The binder covers a patch of TsaE, a tRNA threonylcarbamoyladenosine biosynthesis protein from Opitutae, where the N-terminal helix runs beside several strands. The binder is a nanobody, and both chains are numbered sequentially rather than by an antibody scheme. Every structure and effect on binding here is computed, not measured.

Target: MNVLLEELATGIYANSVEETTSLAEQLAPLLPEDIALCLQGPVGSGKTSFTSALAKALGVQQLVTSPSYNLLSIHKTQKRTILHLDAYRLDKQTDGNALSLDDLMESPWLLVVEWPENIPNLLPPQQWWIRFKISGINKRIIGLEIPENSNEI

Starting nanobody: QVQLVESGGGSVQAGGSLRLSCAASGYTYSIDNMAWFRQAPGKGDERVAVINVKKGYTNYADSVKGRFTISQDNAKNTVYLQMNSLKPEDTALYYCASERWDRSGEFYENWGQGTQVTVSS

Predicted structure:
């Protein structure tokens, strides 16, 4: 296991926005292809800033903002398609066909999901979960969980 | 809730060793991490060691790496902090914490009352 992934599994205390975005930059090269990266945390916890830094590290040149008004944003890079889904307004009964995700996920892809707990049945089987807690002004606790019995190779 | 009871604190000369224990009871099956924190007078809290109780991954503050070792005995719901090569700067109230993320993403911490460690030069 990469040292950063082990550290994230024990929870990292980030003391500034720069530390939070630096984690996203360090994580980017470690992400497998064709996974959902599920970001869970309260409003203002830094999920969108994390996503922006991650996308930039993966080669997205366009400014990344929350897709909350439009549910889904698509960013194509030289190496992969990055889909950014904000599920804030969705629920467990949301029809996944209305989102058309399957048509848009041409390998290699990365699906970044904010509020993934709202759509558990729509997520791809390969999932990494990052959880955020606000612990103070610009301070966060950030934890990585890779589900047991997920599709390990 | 989880209850945490620390023991093993005391006074020791610089260069000495101590072993702290933290016994967890109550609702312990959902704990993700167990950690040791310390607070010296006039300083903020520092998480000196942490263990992911399910996977066994550990992490340490730079100030204690190579000198402190966290370990667990899951049969007894107990974690230990072995502190070697102690320095006067290690003098602090040491307390353990349990950390867990629930299914909604909320982060919960439970804290023990702490045990004093005093290192004299």
């Amino acid at each position: 296991m990469n040292v950063l992934l082990e550290e994230l599994a024990t929870g990292i205390y980030a003391n500034s926005v720069e530390e939070t975005t630096s984690l996203a930059e360090q994580l980017a090269p470690l992400l497998p292809e064709d996974i959902a990266l599920c970001l869970q945390g309260p409003v203002g916890s830094g999920k969108t800033s994390f996503t922006s830094a991650l996308a930039k590290a993966l080669g997205v040149q366009q400014l990344v903002t929350s897709p909350s008004y439009n549910l889904l944003s698509i960013h194509k890079t030289q190496k992969r398609t990055i889909l950014h889904l904000d599920a804030y307004r969705l629920d467990k009964q949301t029809d996944g066909n209305a989102l058309s995700l399957d048509d848009l996920m041409e390998s290699p892809w990365l699906l970044v999901v904010e509020w993934p707990e709202n759509i558990p049945n729509l997520l791809p089987p390969q999932q990494w979960w990052i959880r955020f807690k606000i612990s103070g002004i610009n301070k966060r606790i950030i934890g990585l969980e890779i589900p047991e019995n997920s599709n390990e190779i | 809730q989880v209850q945490l009871v620390e023991s093993g604190g005391g006074s020791v000369q610089a260069g000495g060793s101590l072993r702290l224990s933290c016994a967890a009871s109550g609702y312990t099956y959902s704990i993700d991490n167990m950690a040791w924190f310390r607070q010296a007078p006039g300083k903020g809290d520092e998480r000196v060691a942490v263990i992911n109780v399910k996977k066994g991954y550990t992490n340490y503050a730079d100030s204690v790496k190579g000198r402190f070792t966290i370990s667990q005995d899951n049969a007894k719901n107990t974690v230990y902090l072995q502190m070697n090569s102690l320095k006067p700067e290690d003098t602090a109230l040491y307390y353990c914490a349990s950390e867990r993320w629930d299914r909604s993403g909320e982060f919960y911490e439970n804290w023990g009352q702490g045990t004093q460690v005093t290192v004299s030069s």

Swaps are always in the nanobody, and each step is compared with the running best, initially the starting design.

## Step 1: positions 55 and 57

In CDR2, Lys55 grazes target Glu148, while Tyr57 rests on target Met1, Glu6 and Ala9. What does Lys55Arg/Tyr57Trp do?

Predicted affinity is essentially unchanged, so the starting design stays. Arg55 lies against Glu148, Trp57 keeps Glu6 and Ala9 but loses Met1, and binder Asn59 settles on target Glu7. Another large ring seems acceptable at 57.

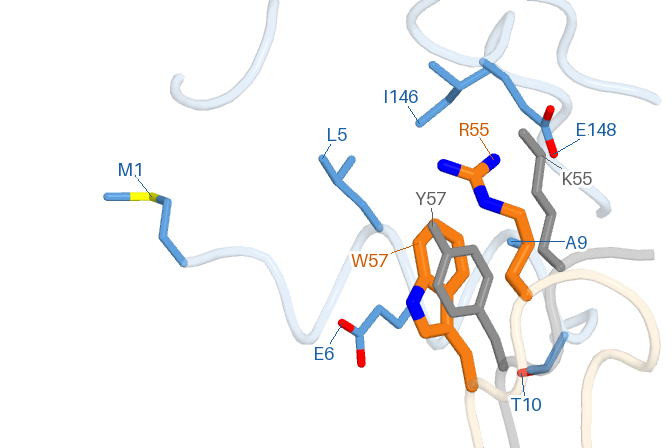
Lys55Arg/Tyr57Trp near target Met1, Glu6, Ala9 and Glu148, with old side chains gray, new ones orange and target residues blue. Throughout, dashed lines are the polar contacts of just the one model drawn; the text counts only contacts that most of the models share.

## Step 2: positions 57 and 107

Phe107, in CDR3, leans on target Lys133 and Ile141. How does Tyr57Ser/Phe107His fare, altering both this contact and the one on the helix?

It is a far poorer predicted binder, with no reliable pose. Both swaps shrink a nonpolar surface, and either could be responsible.

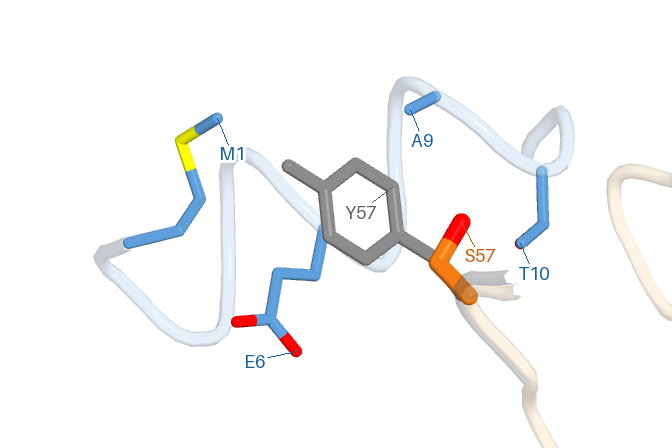
Tyr57Ser, overlaid on the earlier pose, beside target Met1, Glu6 and Ala9.

## Step 3: positions 57 and 105

Tyr57 touches an acid, target Glu6, and CDR3's Gly105 brushes target Gln40. What comes of adding positive charges with Tyr57Lys/Gly105Arg?

Predicted affinity decreases sharply, and the placement becomes uncertain. Lysine may not replace the ring's broad contact, or arginine may crowd the loop.

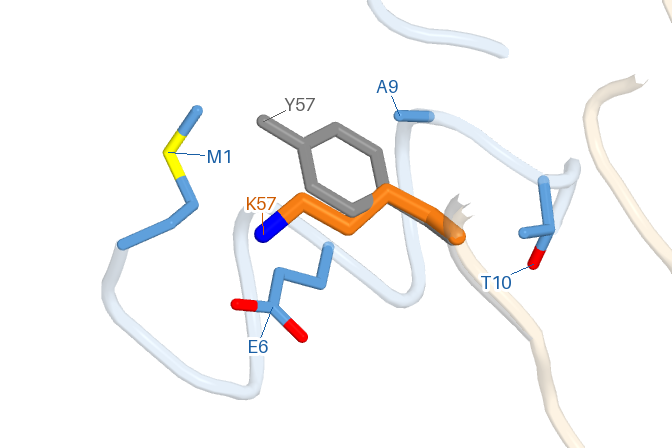
Tyr57Lys, overlaid on the earlier pose, beside target Glu6 and Ala9.

## Step 4: positions 57 and 104

Ser104 in CDR3 makes a backbone hydrogen bond to target Gln40. What about Tyr57His/Ser104Ile, which also changes the ring on the helix?

The pair is predicted to weaken binding greatly, leaving no trustworthy pose. Histidine may be too small and polar, though the isoleucine could also be at fault.

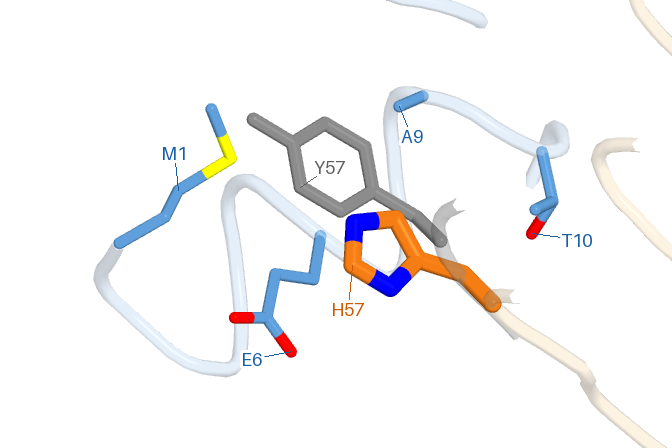
Tyr57His beside target Met1, Glu6 and Ala9.

## Step 5: positions 59 and 103

CDR2's Asn59 skims target Glu7 and Thr10, and CDR3's Arg103 skims target Gln40 and Glu117. How does the interface take Asn59Arg/Arg103Tyr?

This is a poorer predicted binder, and its position is unresolved. Such faint contacts do not explain the loss.

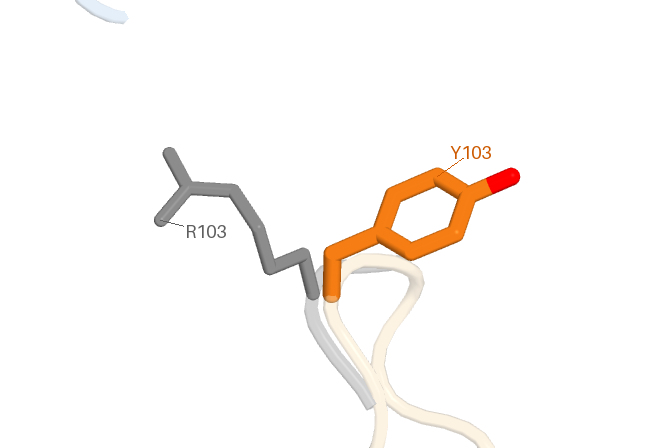
Arg103Tyr, with no target residue close enough to draw.

## Step 6: positions 33 and 101

Asn33 in CDR1 touches target Thr10 and hydrogen-bonds to its backbone, while CDR3's Trp101 spans target Arg131, Phe132, Lys133 and Ile141. What follows from Asn33Phe/Trp101Ile?

A steep decrease in predicted affinity follows, without a dependable pose. Phenylalanine cannot supply that hydrogen bond and isoleucine covers less surface, so both may contribute.

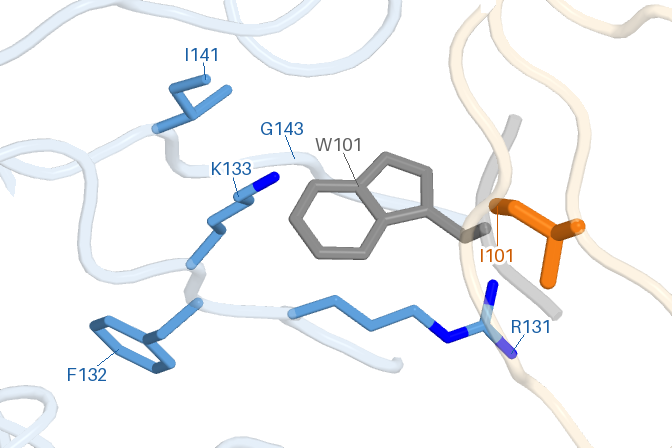
Trp101Ile, overlaid on the earlier pose, beside target Arg131, Phe132, Lys133 and Ile141.

## Step 7: positions 57 and 99

Glu99 in CDR3 hydrogen-bonds to target Tyr13, and Tyr57 still sits on the helix. What happens with two amides, Tyr57Asn/Glu99Gln?

The variant is a much poorer predicted binder and cannot be placed with confidence. Glutamine can still form hydrogen bonds, which makes the lost ring the likelier, though unproven, cause.

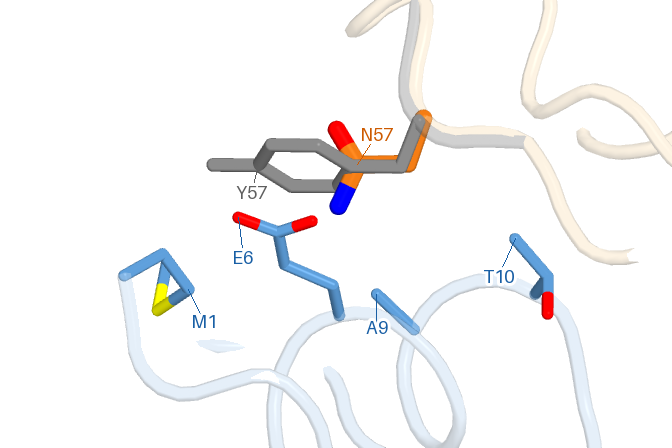
Tyr57Asn, overlaid on the earlier pose, beside target Met1, Glu6 and Ala9.

## Step 8: position 106

Glu106 in CDR3 makes no lasting contact with the target. What should we expect from Glu106Ile?

It is predicted to strengthen binding and joins the running best. Ile106 has no stable contact either, so contacts do not explain the gain. Removing a charge or stiffening the loop might.

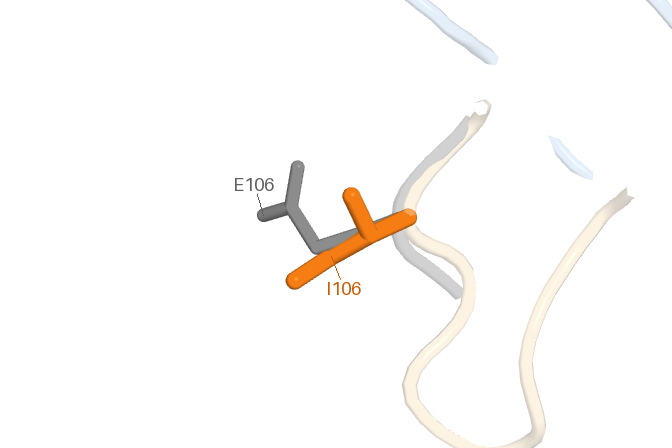
Glu106Ile, with no target residue close enough to draw.

## Step 9: position 59

Asn59 only brushes target Glu7 and Thr10. What does Asn59His do alone?

Predicted affinity decreases greatly, and no convincing pose emerges. Since arginine here was also part of a loss, there may be little room for a larger side chain.

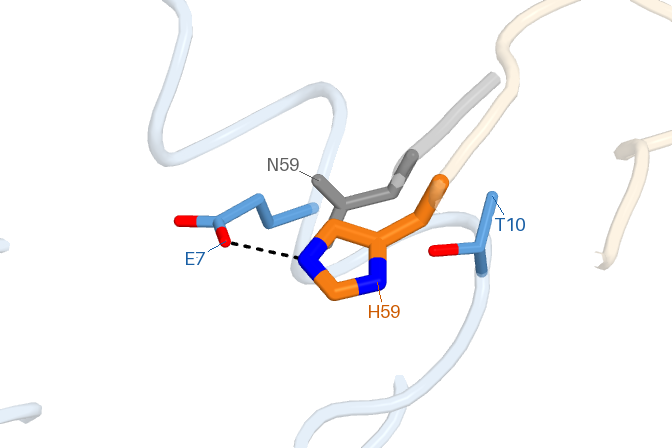
Asn59His beside target Glu7 and Thr10.

## Step 10: position 57

Tyr57 covers target Met1, Glu6 and Ala9. How does Tyr57Asn fare with Glu99 left in place?

It is predicted to weaken binding severely, with no settled pose. This swap suffices for a large loss, probably because a short amide cannot cover the helix.

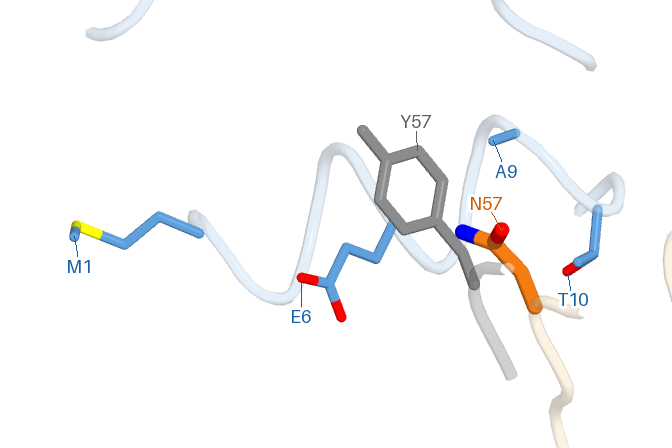
Tyr57Asn beside target Met1, Glu6 and Ala9.

## Step 11: positions 33 and 53

Asn33 bonds to the backbone of target Thr10, while CDR2's Val53 has no regular contact. Where does Asn33Lys/Val53Ile lead?

It gives a poorer predicted binder. The pose shifts: Lys33 keeps touching Thr10, loses the hydrogen bond and forms a salt bridge with target Glu145, while Ile53 stays clear. Binder Glu99 trades target Tyr13 for a salt bridge with target Arg131, and binder Trp101 leaves target Phe132 and Lys133. Binder Asp32 and Glu99 both approach Glu145, so repulsion and lost packing may outweigh the new bridges.

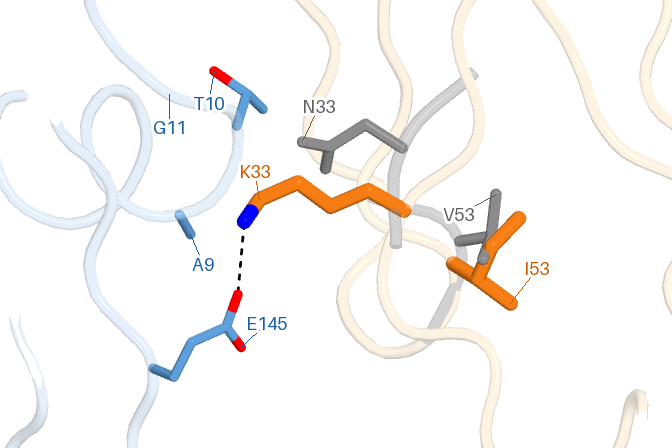
Asn33Lys/Val53Ile with target Thr10 and Glu145.

## Step 12: positions 57 and 107

Tyr57 lies on the helix, and Phe107 on target Lys133 and Ile141. What is the effect of Tyr57Gly/Phe107Leu?

Predicted affinity decreases steeply, and the pose is unreliable. Losing the whole side chain at 57 could account for this, so leucine cannot be judged separately.

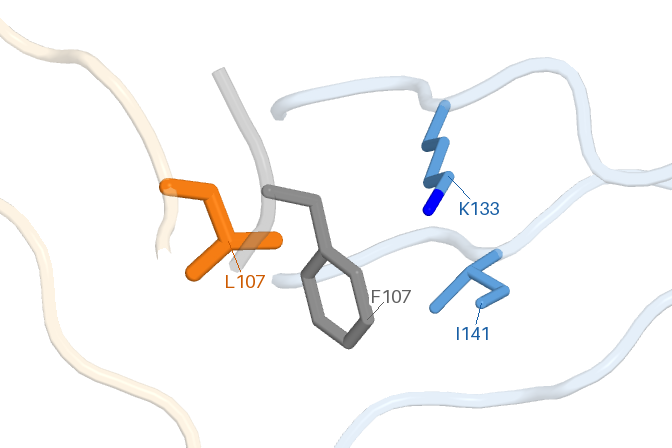
Phe107Leu, overlaid on the earlier pose, beside target Lys133 and Ile141.

## Step 13: position 57

Tyr57 meets target Met1, Glu6 and Ala9. What does Tyr57Arg make of that partly acidic surface?

The result is a far poorer predicted binder with no credible placement. A large aromatic face apparently matters more than a charge opposite to Glu6.

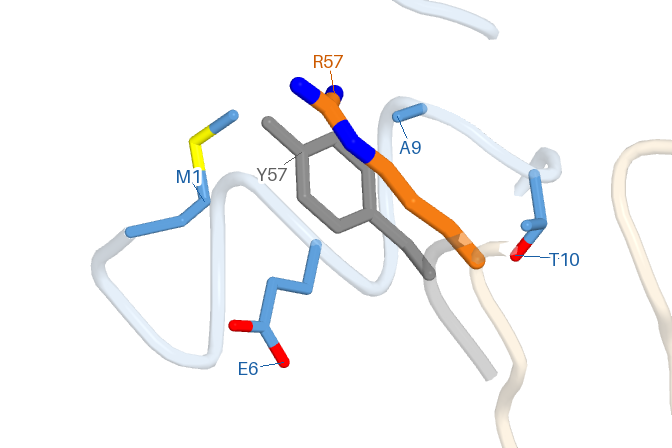
Tyr57Arg beside target Met1, Glu6 and Ala9.

## Step 14: position 101

Trp101 now covers target Arg131, Phe132, Lys133, Ile141 and Gly143. How does Trp101Leu compare?

It is predicted to weaken binding drastically, and the pose becomes doubtful. Leucine, like isoleucine earlier, is nonpolar but probably too small to span these strands.

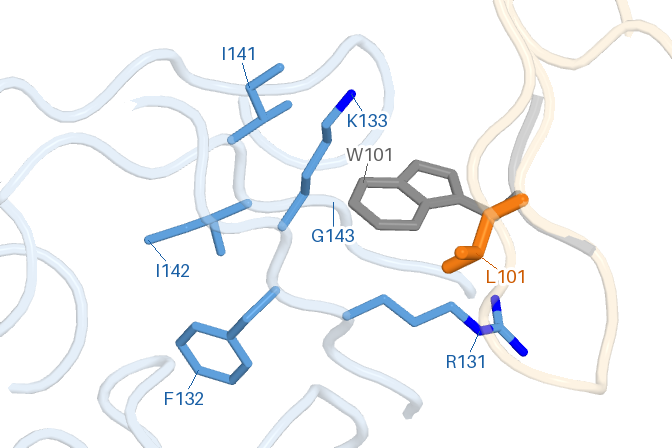
Trp101Leu, overlaid on the earlier pose, beside target Arg131, Lys133, Ile141 and Gly143.

## Step 15: position 109

CDR3's Glu109, initially hydrogen-bonded to target Tyr13, now just grazes target Lys133. What does Glu109Trp bring?

It brings a large decrease in predicted affinity. Trp109 only skims Tyr13 and Lys133. Binder Arg103 reaches target Trp129, but binder Asn33 and Glu99 lose their hydrogen bonds, and binder Trp101 leaves target Ile141. The bulky ring seems to disturb the interface while adding little.

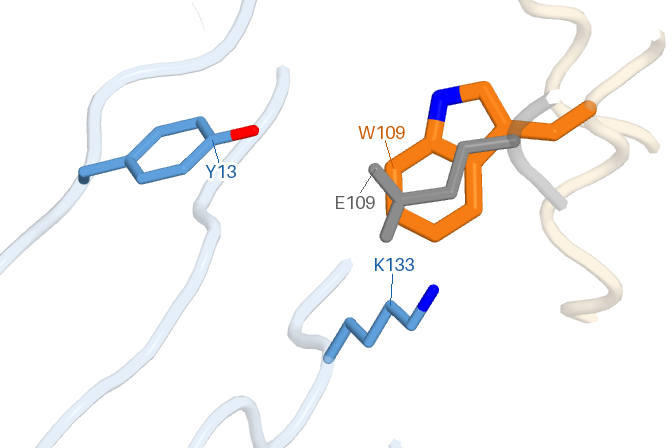
Glu109Trp beside target Tyr13 and Lys133.

## Step 16: positions 33 and 109

Asn33 holds the backbone of target Thr10, and Glu109 lightly touches target Lys133. How does Asn33Lys/Glu109Asp turn out?

It is a better predicted binder and becomes the running best. In a shifted pose, Lys33 rests on Thr10 without the hydrogen bond, and Asp109 forms a salt bridge with target Arg131. Binder Glu99 moves from target Tyr13 onto Arg131, binder Trp101 leaves Arg131 and target Phe132, and binder Asp32 meets target Glu145 despite their like charges. Lys33 was part of a loss alongside Ile53, so the new bridge may make the difference, but neither swap is tested alone.

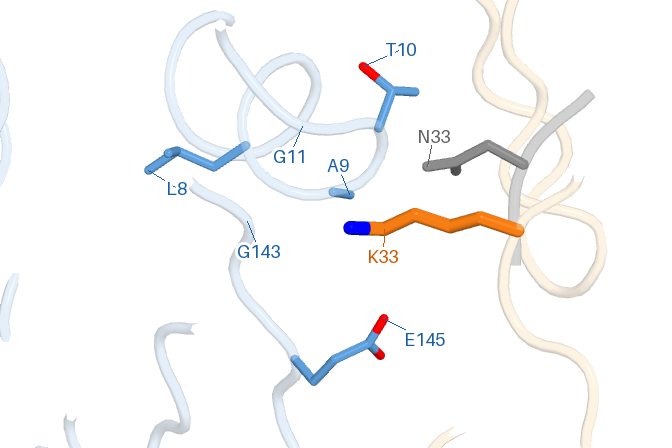
Asn33Lys beside target Thr10, Gly11 and Glu145.

## Step 17: position 106

In the shifted pose, Ile106 lies against target Glu117. What happens with Ile106Asn?

Predicted affinity decreases heavily, with no well-defined pose. Isoleucine outperforms both polar residues seen here, suggesting that a branched, nonpolar side chain suits the loop.

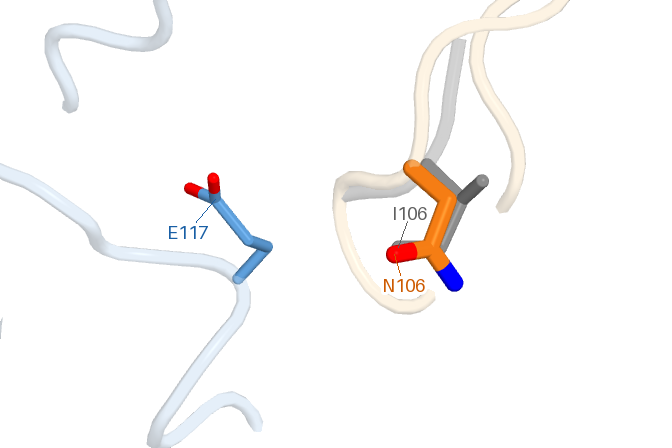
Ile106Asn, overlaid on the earlier pose, beside target Glu117.

## What this target wants

The best design comes from step 16 and carries Asn33Lys/Glu106Ile/Glu109Asp. It is a far better predicted binder than the start, though its interface is modelled with only moderate confidence.

Final nanobody: QVQLVESGGGSVQAGGSLRLSCAASGYTYSIDKMAWFRQAPGKGDERVAVINVKKGYTNYADSVKGRFTISQDNAKNTVYLQMNSLKPEDTALYYCASERWDRSGIFYDNWGQGTQVTVSS

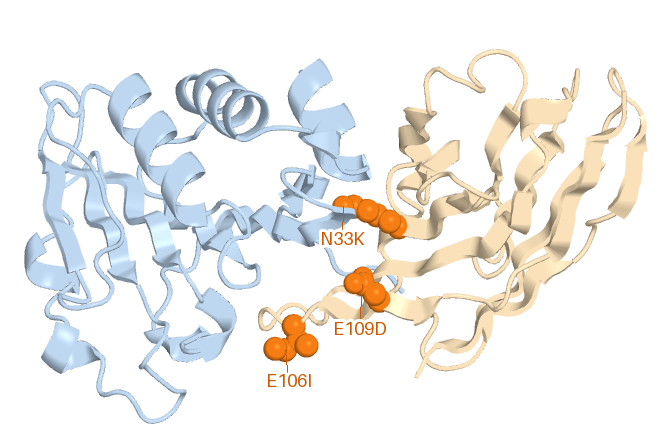
The final complex, with the target pale blue, the binder pale orange and the changed side chains as orange spheres.

Along the helix, the predictions favor a large aromatic at binder position 57, with tyrosine covering target Met1, Glu6 and Ala9. Binder Lys33 and Val50 rest on target Thr10, while the untested binder Arg47 and Asn52 hydrogen-bond to the target backbone from Ala9 to Gly11.

Across the strands, they favor keeping binder Trp101, now on target Trp129, Glu145 and Pro147. Binder Phe107 lies on target Gln40, Arg131 and Glu145, though it is never changed alone. Acids suit the basic patch: binder Glu99 pairs with target Arg131 and Lys133, and binder Asp109, introduced together with Lys33, pairs with Arg131. Binder position 106 does best with nonpolar isoleucine.

The predictions argue against small or charged residues at 57, aliphatic replacements for Trp101, polar residues at 106, and added bulk at 59 or 109.